# A Two-Helix Grip on Cystatin B

The target is cystatin B from Anas (duck), and the binder is a small helical protein of 86 residues.

Target sequence: MLCGGASATKPATSETQKIADEVKPQLEEKEGKTFDVFTAVEYKTQVVAGTNYFIKVHVGNDEFVHLRVFKSLPHENKPLSLHGYQSSKLKHDELTYF

Starting binder sequence: SNRARRRLYRMVFRLLRETNRAYRKARRRRITLRDIRRVIRMLRRTVRAFRRNAYVLSPEEQDYFREAFEQVGNAIVEFKAKLAAQ

Co-folded model of the target and the binder:
Amino acid sequence: MLCGGASATKPATSETQKIADEVKPQLEEKEGKTFDVFTAVEYKTQVVAGTNYFIKVHVGNDEFVHLRVFKSLPHENKPLSLHGYQSSKLKHDELTYF
Amino acid sequence: SNRARRRLYRMVFRLLRETNRAYRKARRRRITLRDIRRVIRMLRRTVRAFRRNAYVLSPEEQDYFREAFEQVGNAIVEFKAKLAAQ
């Protein structure tokens, strides 16, 4: 397990939103509901054999979800995979390495 | 070439594993200066190989390596702080 050597938390970009949108169906399946609001607000990364993205997503009503999304190595072209998440987060809850 | 690309990936994966090993020692308050110097030497070697052979990597692969180097650099700063606190 890789630990600690991660990026600072950064504002979400359009690429961050694309990553969140790609795993949104996986989250919805696990949660048993759909999200009408799904806006990435910030993220951080952790380089492994691939890259873990930790993304804070606004889901409306001052509620947030933290996602852990695995992106395989650049040349592998595998689908993004939701590897974990934390629901019922607040705006100022800090992204962690979970 | 495919061989040069594979060598670069072997080097960066070894660097990440050694960084993890150092993290585990730092977490247990058993990190040594030797551990930190090993990670620094490996980072330098990997960066040199990357600079000489970056042309075999796509732009996306190059970004992956640069991010890895930045994160190992951050880890080294943390290791030095942990050592001083022991």
């Amino acid at each position: 397990m890789l630990c600690g050597g991660a990026s600072a938390t950064k504002p979400a970009t359009s690429e961050t939103q694309k990553i969140a949108d790609e795993v949104k169906p996986q989250l919805e399946e696990k949660e048993g509901k759909t999200f009408d609001v799904f806006t990435a607000v910030e993220y951080k990364t952790q380089v492994v054999a691939g890259t873990n993205y930790f993304i804070k997503v606004h889901v409306g009503n001052d509620e947030f979800v933290h996602l852990r999304v695995f992106k395989s190595l650049p040349h592998e072209n595998k689908p993004l995979s939701l590897h974990g998440y934390q629901s019922s987060k607040l705006k100022h809850d800090e992204l962690t390495y979970f | 070439s495919n061989r040069a690309r594979r060598r670069l990936y072997r080097m960066v994966f070894r660097l990440l594993r050694e960084t993890n090993r150092a993290y585990r020692k730092a977490r247990r308050r058993r990190i040594t200066l030797r551990d930190i110097r090993r990670v620094i030497r490996m980072l330098r070697r990997t960066v040199r190989a990357f600079r000489r052979n970056a042309y075999v990597l796509s732009p996306e692969e190059q970004d992956y390596f640069r991010e890895a180097f930045e994160q190992v650099g951050n880890a080294i700063v943390e290791f030095k702080a942990k050592l001083a606190a022991q």

Every structure and every outcome described here is computed, not measured: the effects are likely, but they remain unverified predictions of a structural model.

## The target's N-terminal loop

The first step makes three mutations in the binder's helix 1, R5K/R6A/N20E. The variant's affinity probably rises above that of the starting design, so all three are carried forward. In the starting design, the side chain of Asn20 hydrogen-bonds to the backbone of the target's Met1 and rests against Leu2. Glu20 instead lies against Cys3, and its own backbone hydrogen-bonds with the backbone of Cys3. Lys5 keeps the positive charge of Arg5 and the same slight contact with the target's His75, while residue 6 has no steady contact before or after. The visible change is therefore at position 20, and the new link to Cys3 may help, but the three mutations are not separated.

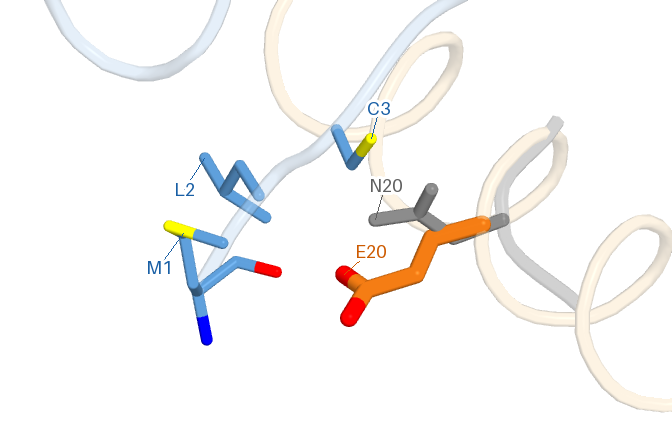
Close-up of N20E, with the old side chain gray, the new one orange, and the target's Met1, Leu2 and Cys3 blue. Only one of the repeated predictions is pictured each time, with dashes for its possible hydrogen bonds; the discussion ignores those that don't recur across predictions.

## Helix 3 over the strands and His75

The next step works on helix 3, with E61Y/E67Y/A75I. Once these are made, the binder is predicted to grip the target much more loosely than the best design so far, which stays unchanged. Before the step, Glu61 touches the target's Pro74 and His75 and hydrogen-bonds to His75, Glu67 lies against Val47, and Ala75 just reaches Gly5. Afterwards the model no longer places the binder reliably, so no new contacts can be read. All three new side chains are bulkier and less polar than the old ones, and crowding is a plausible cause, though the step cannot say at which position.

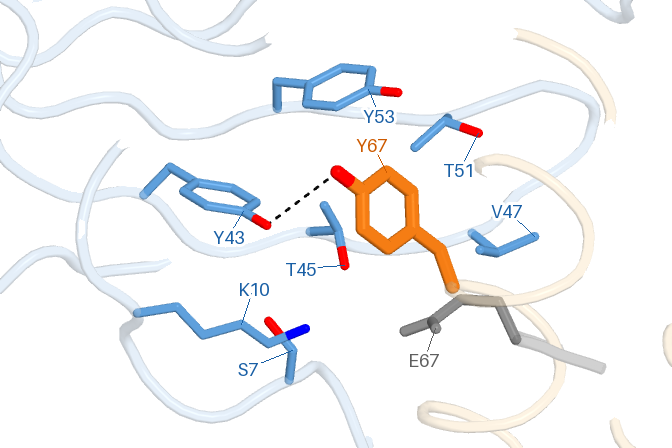
Close-up of E67Y near the target's Thr45, Val47 and Thr51.

Two positively charged residues come next, R17K on helix 1 and E61K on helix 3. Together, R17K/E61K is predicted to weaken binding severely, and neither is kept. Lys61 still touches Pro74 and His75 but loses the hydrogen bond that Glu61 makes to His75. On the other helix, Arg17 rests against the target's Leu2, and Lys17 has no steady contact. The lost hydrogen bond, along with the reversal of charge at position 61, may contribute. These contacts are few for so large a fall, and the two mutations are not told apart.

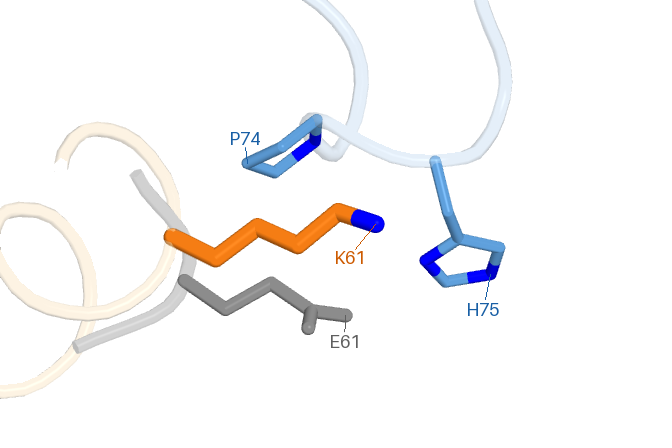
Close-up of E61K beside the target's Pro74 and His75.

## Helix 1 between Ala49 and the glycine loop

Now F13Y/T19A on helix 1 are combined with A68I on helix 3. The modelled interface is plausibly far less stable, and the best design so far stands. In that design, Phe13 sits against three nonpolar target residues, Leu2, Ala49 and Leu73. Thr19 only grazes Cys3, Gly4 and Gly5, and Ala68 rests on Val47. The variant has no dependable placement on the target, so its contacts are unknown. Tyr13 would bring a polar hydroxyl to a greasy spot, which may be part of the trouble, but the shortened residue 19 and the enlarged residue 68 are equally open to suspicion.

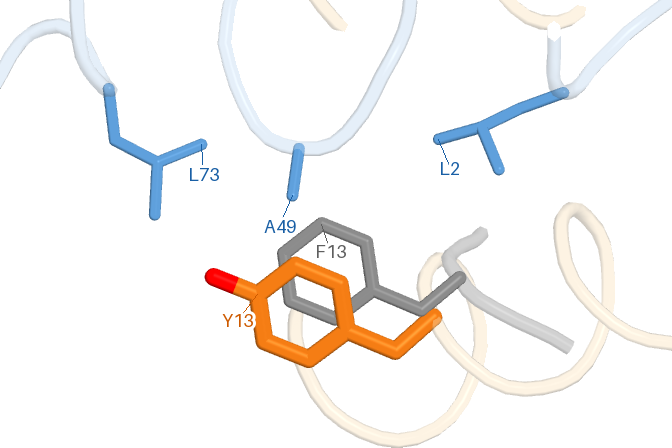
Close-up of F13Y near the target's Leu2, Ala49 and Leu73.

The same two helix 1 positions are then changed differently, as F13L/T19R. The prediction is a better binder, and both mutations are carried forward. Leu13 stays nonpolar but is smaller than Phe13, and it keeps only the contact with Ala49. Arg19 does something Thr19 did not: its side chain hydrogen-bonds to the backbone of the target's Val47. Elsewhere, the binder's Tyr23 gains Leu2, and Glu78 gains contact with Cys3 and a hydrogen bond to its backbone. Arginine's long, polar side chain offers a likely reason for the gain, since it can reach a backbone that threonine does not, but this step alone does not divide the credit.

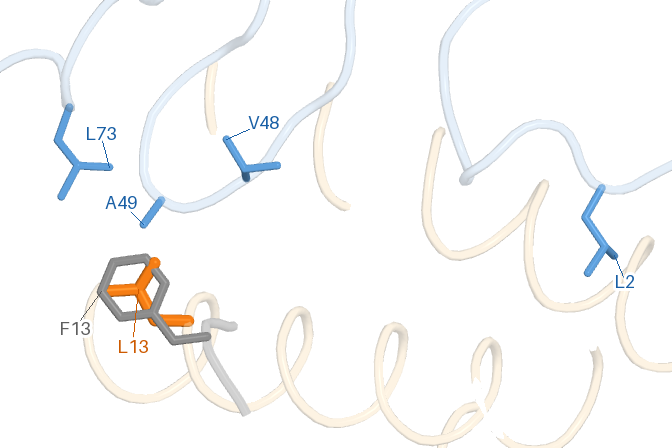
Close-up of F13L near the target's Leu2, Val48, Ala49 and Leu73.

## The far end of helix 3

A single mutation, E78N, tests the residue that has just gained contacts. The variant's affinity probably stays level with that of the best design so far, which keeps Glu78. Glu78 touches Leu2 and Cys3 and hydrogen-bonds to the backbone of Cys3, whereas the shorter Asn78 has no steady contact with the target. Tyr23 picks up a contact with Cys3, which may partly make up for the loss. In this setting the contacts of Glu78 look useful but dispensable.

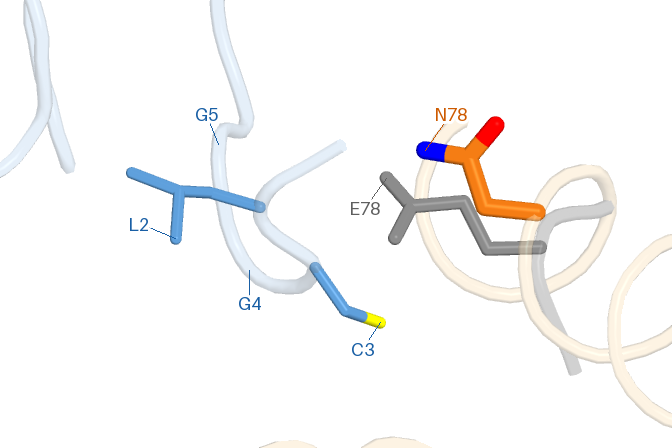
Close-up of E78N near the target's Leu2, Cys3, Gly4 and Gly5.

## Position 64, between Val47 and Pro74

Attention moves to the middle of the interface with Y64Q, made alone. Once it is made, the binder is expected to hold the target far more loosely than the best design so far, and Tyr64 is retained. Tyr64 touches Val47, Gly50, Leu73 and Pro74, and its side chain also hydrogen-bonds to the backbone of Val48. With Gln64, the model finds no trustworthy placement for the binder. Glutamine is polar but has no aromatic ring, so it probably cannot cover the nonpolar surface that tyrosine covers. Because nothing else changes, the loss belongs to this position.

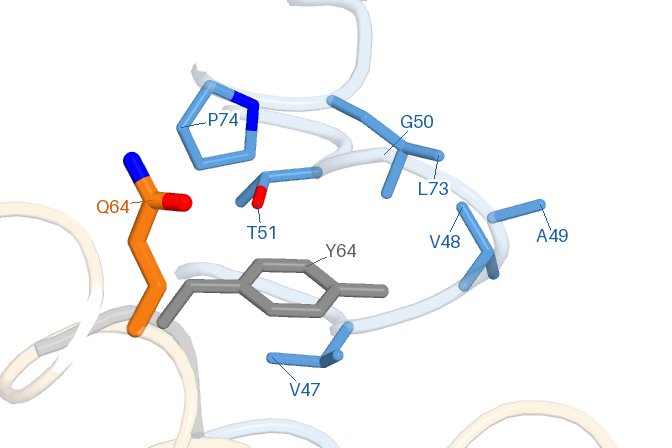
Close-up of Y64Q, the variant laid onto the earlier design's pose, near the target's Val47, Val48, Gly50, Leu73 and Pro74.

The following step tries a nonpolar residue at the same place, joined to a change on helix 1: Y9F/Y64I. This pair is predicted to weaken binding greatly, and it is dropped. Phe9 makes a firmer contact with Leu73 than Tyr9 does. Ile64, however, keeps only Pro74, losing Val47, Gly50, Leu73 and the hydrogen bond to the backbone of Val48. The binder's Gln71 also loses its hydrogen bond to the side chain of Thr45. Isoleucine is greasy but smaller than tyrosine and cannot hydrogen-bond through its side chain, which plausibly accounts for much of the fall.

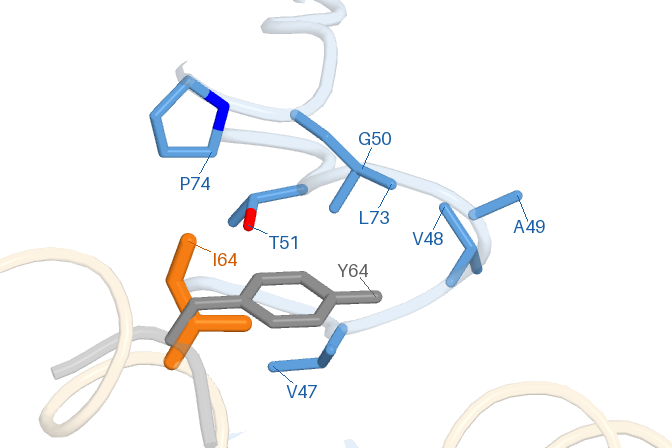
Close-up of Y64I near the target's Val47, Val48, Gly50, Leu73 and Pro74.

## Along helix 3, from Lys71 to the glycines

Three glutamates on helix 3 are replaced together in E60F/E67Q/E78R. The modelled interface is plausibly less stable, and the glutamates stay. Glu60 forms a salt bridge with the target's Lys71 and touches Pro74, while Phe60 only skims Pro74. Glu67 hydrogen-bonds to Thr45 and rests on Val47, and Gln67 keeps just a light touch on both. Arg78 exchanges the contacts of Glu78 with Leu2 and Cys3 for one with Gly4. Glu20 and Tyr23 each gain Cys3. Losing a negative charge opposite Lys71 is a reasonable partial explanation, though the three mutations share the result.

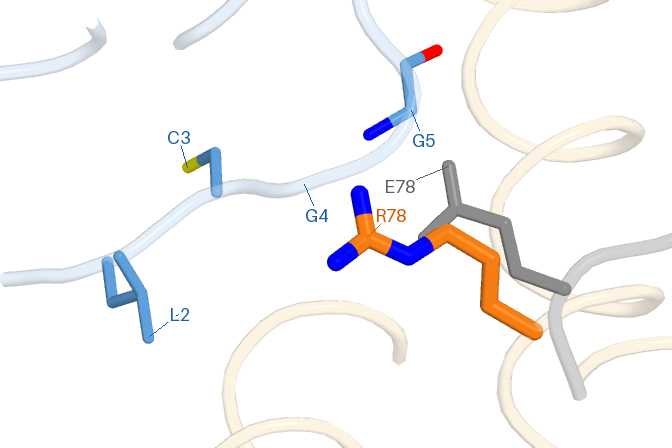
Close-up of E78R near the target's Leu2, Cys3, Gly4 and Gly5.

The next combination, A26E/E61L/A68S, spans both helices. The prediction is a much worse binder, so none of the three is kept. Leu61 touches Pro74 just as Glu61 does. Ser68 has a weaker contact with Val47 than Ala68, and Glu26 loses the faint contact that Ala26 makes with Leu2. Glu20 gains Leu2, but Glu78 loses Cys3 entirely, including the hydrogen bond to its backbone. These shifts do not readily explain so large a drop, and its source among the three mutations stays open.

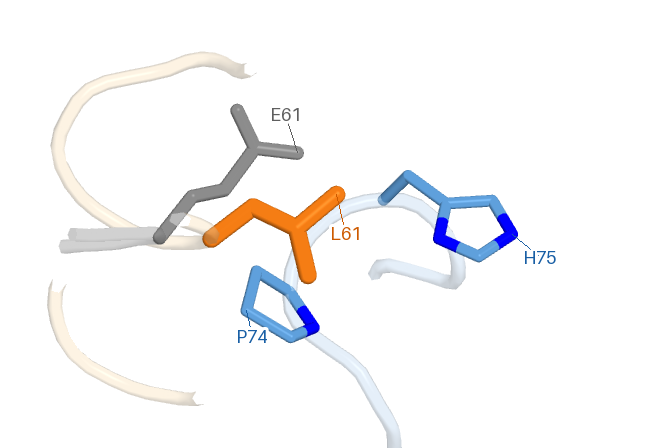
Close-up of E61L near the target's Pro74 and His75.

Q71Y is then made on its own. The variant's affinity probably sinks below that of the best design so far, and Gln71 remains. Tyr71 still touches the same four target residues, Gly5, Ala6, Gln46 and Val47. What disappears are the hydrogen bonds of Gln71 to the backbones of Thr45 and Val47 and to the side chain of Thr45. Nearby, Glu67 loses its own hydrogen bond to Thr45, Leu16 loses Val48, and the hydrogen bond of Arg19 moves from the backbone of Val47 to that of Gly4. Ala75 gains Gly4. Since the contact surface is largely kept, the missing hydrogen bonds are the likelier cause.

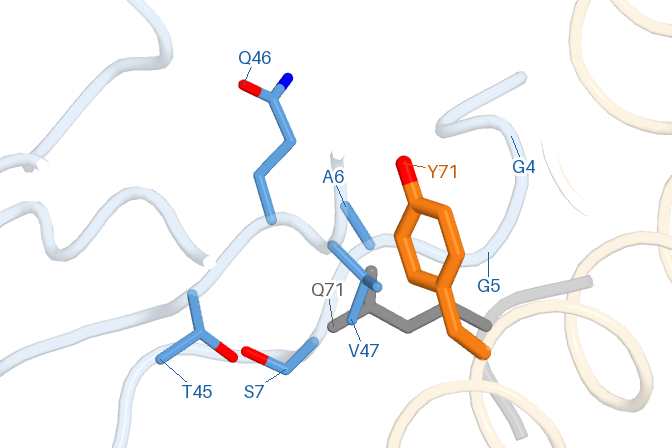
Close-up of Q71Y near the target's Gly5, Ala6, Thr45, Gln46 and Val47.

Position 71 changes again in E60R/Q71V/N74D. Once these are made, the binder will, by prediction, grip the target far more loosely than the best design so far, which is left as it is. Arg60 puts a positive charge close to the positive Lys71, where Glu60 forms a salt bridge. Val71 keeps only Val47 and none of the hydrogen bonds of Gln71. Asp74 loses the slight contact of Asn74 with Ala6. Leu16, Ala68 and Glu78 lose contacts as well. Like charges repel, so Arg60 is a plausible contributor alongside Val71, but their shares cannot be measured here.

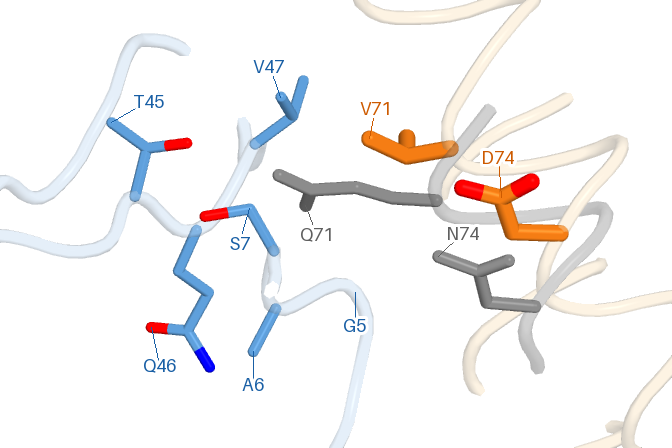
Close-up of Q71V and N74D near the target's Gly5, Ala6, Thr45, Gln46 and Val47.

## Position 23 and the glycine loop

On helix 1, Y23M is made alone. It is predicted to improve binding, and Met23 is carried forward. Tyr23 touches Leu2 and Gly4 and hydrogen-bonds to the backbone of Gly5. Met23 gives up that hydrogen bond but touches Leu2, Cys3 and Gly4. Around it, Arg19 adds contact with Gly4 and a hydrogen bond to its backbone while keeping the one to Val47, and Ala75 gains Gly4. Ala68 loses Val47. Methionine is nonpolar and flexible, so it may settle more closely against this loop than the rigid ring of tyrosine.

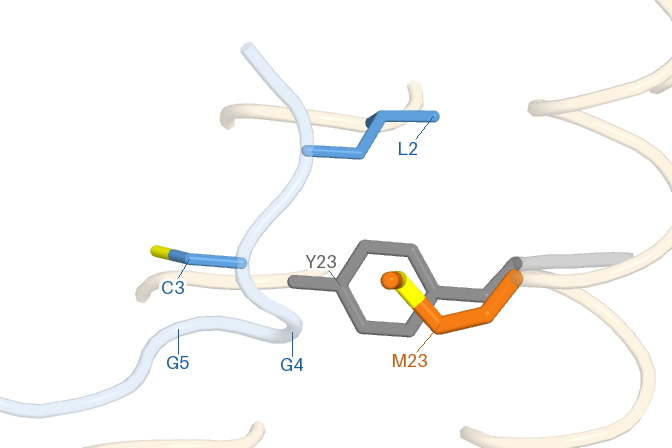
Close-up of Y23M near the target's Leu2, Cys3, Gly4 and Gly5.

## Helix 1, from His75 to Val47

Y9L tests the early part of helix 1. The modelled interface is plausibly as stable as before, and Tyr9 is kept. Both Tyr9 and Leu9 rest against the target's His75, and no other contact changes. A nonpolar side chain of moderate size seems to be enough here, with neither the ring nor the hydroxyl needed.

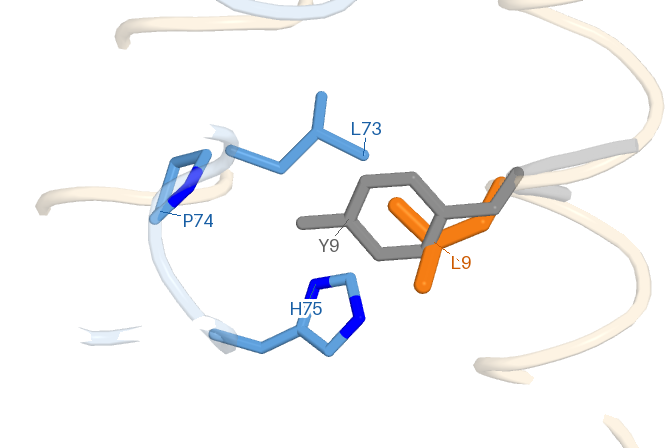
Close-up of Y9L near the target's Leu73, Pro74 and His75.

R19T returns residue 19 to threonine in the improved setting. The prediction is a far worse binder, and Arg19 stays. Arg19 hydrogen-bonds to the backbones of Gly4 and Val47 and lies against Gly4, while Thr19 only brushes Cys3 and Gly4. Glu20 gains Met1 and Leu2, but Met23 loses Leu2, and Glu78 loses Leu2 and its hydrogen bond to the backbone of Cys3. Threonine is probably too short to replace the arginine's links. As a lone mutation, this shows how much the present design is predicted to depend on Arg19.

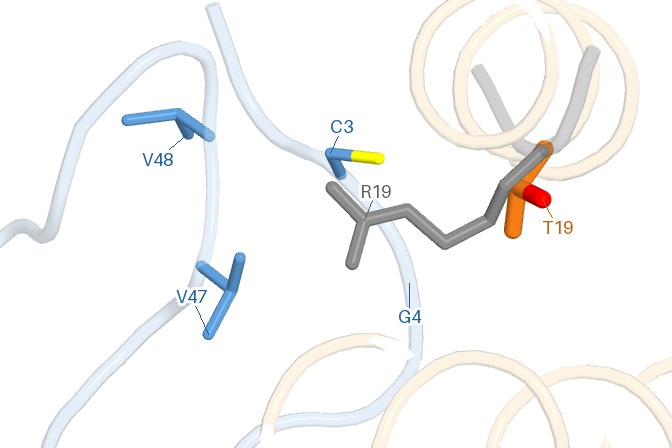
Close-up of R19T near the target's Cys3, Gly4, Val47 and Val48.

## Position 64 and its neighbours

Y64V is paired with K82L, near the end of helix 3. The variant's affinity probably sinks well below that of the best design so far, and both mutations are dropped. Val64 retains only Pro74, losing Val47, Gly50, Leu73 and the hydrogen bonds to the backbones of Val48 and Gly50. Leu82 makes a fuller contact with Leu2 than Lys82 does, but Met23 loses Cys3 and Glu78 loses Leu2. Valine's small size and lack of a polar group plausibly leave much of the tyrosine's site unfilled, and the gain at Leu2 does not appear to compensate.

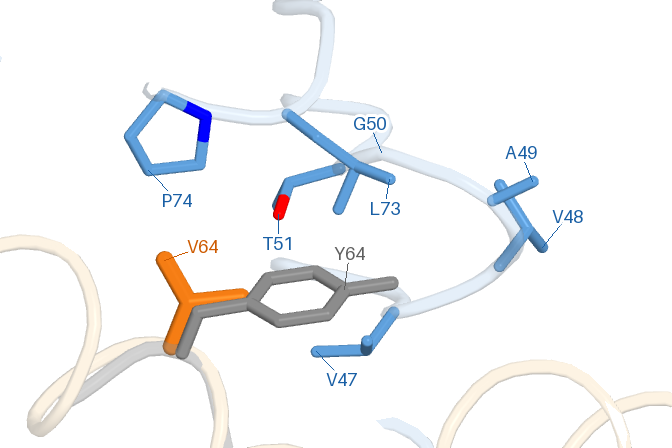
Close-up of Y64V near the target's Val47, Val48, Gly50, Leu73 and Pro74.

The same valine appears in R19W/Y64V/E78S. Once these are made, the binder is predicted to hold the target much more loosely than the best design so far, and all three are rejected. The step replaces Arg19 and Tyr64, each with its two backbone hydrogen bonds, and Glu78, which by now bonds to the backbones of Cys3, Gly4 and Gly5. The variant cannot be placed with any assurance, so its contacts are not described. Removing three polar anchors at once is a likely cause, without showing which matters most.

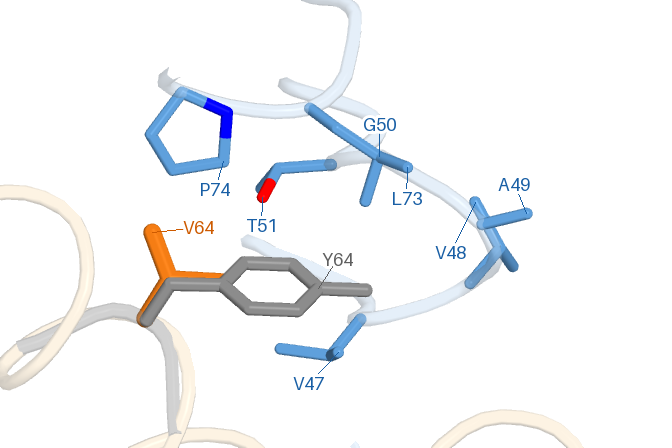
Close-up of Y64V, the variant laid onto the earlier design's pose, near the target's Val47, Val48, Gly50, Leu73 and Pro74.

A closer relative of tyrosine is tried in Y64F/A68S/A75V. The combination is predicted to weaken binding strongly, and the best design so far is unchanged. Phe64 touches all four residues that Tyr64 touches but loses the hydrogen bonds to the backbones of Val48 and Gly50. Ser68 and Val75 keep the contacts of the alanines they replace, with Val47 and Gly4. Leu16 loses Val48, and Glu78 loses Cys3 and one hydrogen bond, to the backbone of Gly4. The missing hydroxyl of residue 64 is a plausible factor, although the other two mutations may share the blame.

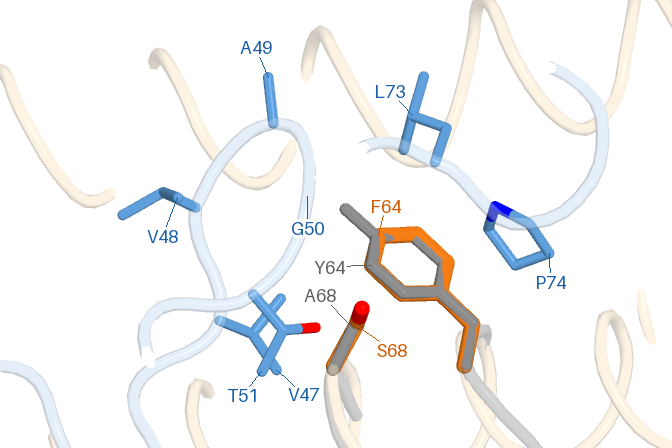
Close-up of Y64F and A68S near the target's Val47, Val48, Gly50, Leu73 and Pro74.

## Arg19 and Glu60 together

R19T is made once more, now with E60D. The modelled interface is plausibly much less stable, and neither mutation is kept. Thr19 has no steady contact with the target. Asp60 keeps the negative charge but, being shorter, loses the salt bridge to Lys71 and only lightly meets Pro74. Ala68 gains Val47, while Met23 loses Leu2 and Glu78 loses Cys3. R19T alone already predicts a large loss, so the part played by Asp60 remains unknown.

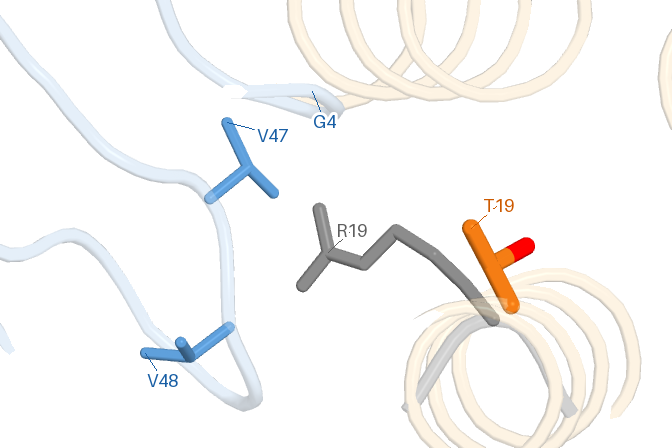
Close-up of R19T near the target's Gly4, Val47 and Val48.

## The overall best design

The overall best design is the one reached with Y23M. It carries R5K/R6A/N20E, F13L/T19R and Y23M, and it is predicted to bind far better than the starting design.

Final binder sequence: SNRAKARLYRMVLRLLRERERAMRKARRRRITLRDIRRVIRMLRRTVRAFRRNAYVLSPEEQDYFREAFEQVGNAIVEFKAKLAAQ

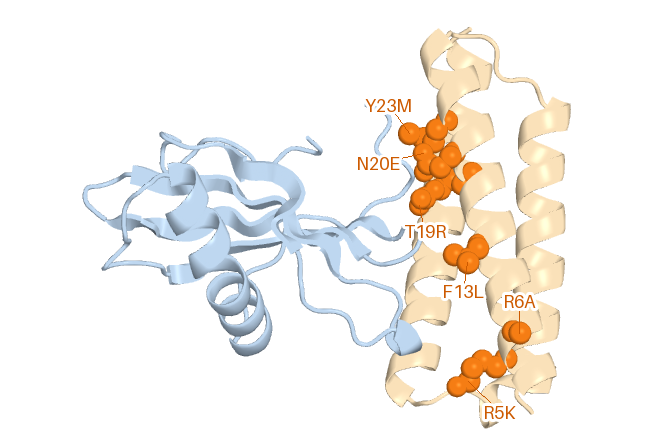
The whole final complex, with the target pale blue, the binder pale orange, and the side chains that differ from the start shown as orange spheres.

## What this target wants from a binder

The predictions favor two helices that combine nonpolar contact with side chains able to hydrogen-bond to the target's exposed backbone. Position 64 is the clearest case. It calls for tyrosine, whose ring covers Val47, Gly50, Leu73 and Pro74 while its hydroxyl serves the backbones of Val48 and Gly50. Glutamine alone is predicted to be far worse, and isoleucine, valine and phenylalanine all appear in combinations that lose heavily.

Position 19 wants a long, polar arginine that links the backbones of Gly4 and Val47. Position 71 wants glutamine: tyrosine alone keeps the contacts but loses the hydrogen bonds and is predicted to bind less well. Position 23, against Leu2, Cys3 and Gly4, favors flexible, nonpolar methionine over tyrosine.

Other positions are less settled. Glutamate at position 60 suits Lys71, and glutamates at 61 and 67 are best left alone, but their replacements were only tested in company. Leucine at position 13 is compatible with a strong prediction, though its own effect is not isolated. Position 9 accepts tyrosine or leucine against His75, and position 78 tolerated asparagine before Met23 was in place.

What to avoid follows from this: small or purely nonpolar residues at position 64, a short residue at 19, and the loss of hydrogen bonds at 71. A positive charge facing Lys71 and added bulk at positions 61, 67, 68 and 75 also look unwise, with the caution that those warnings come from mutations made together.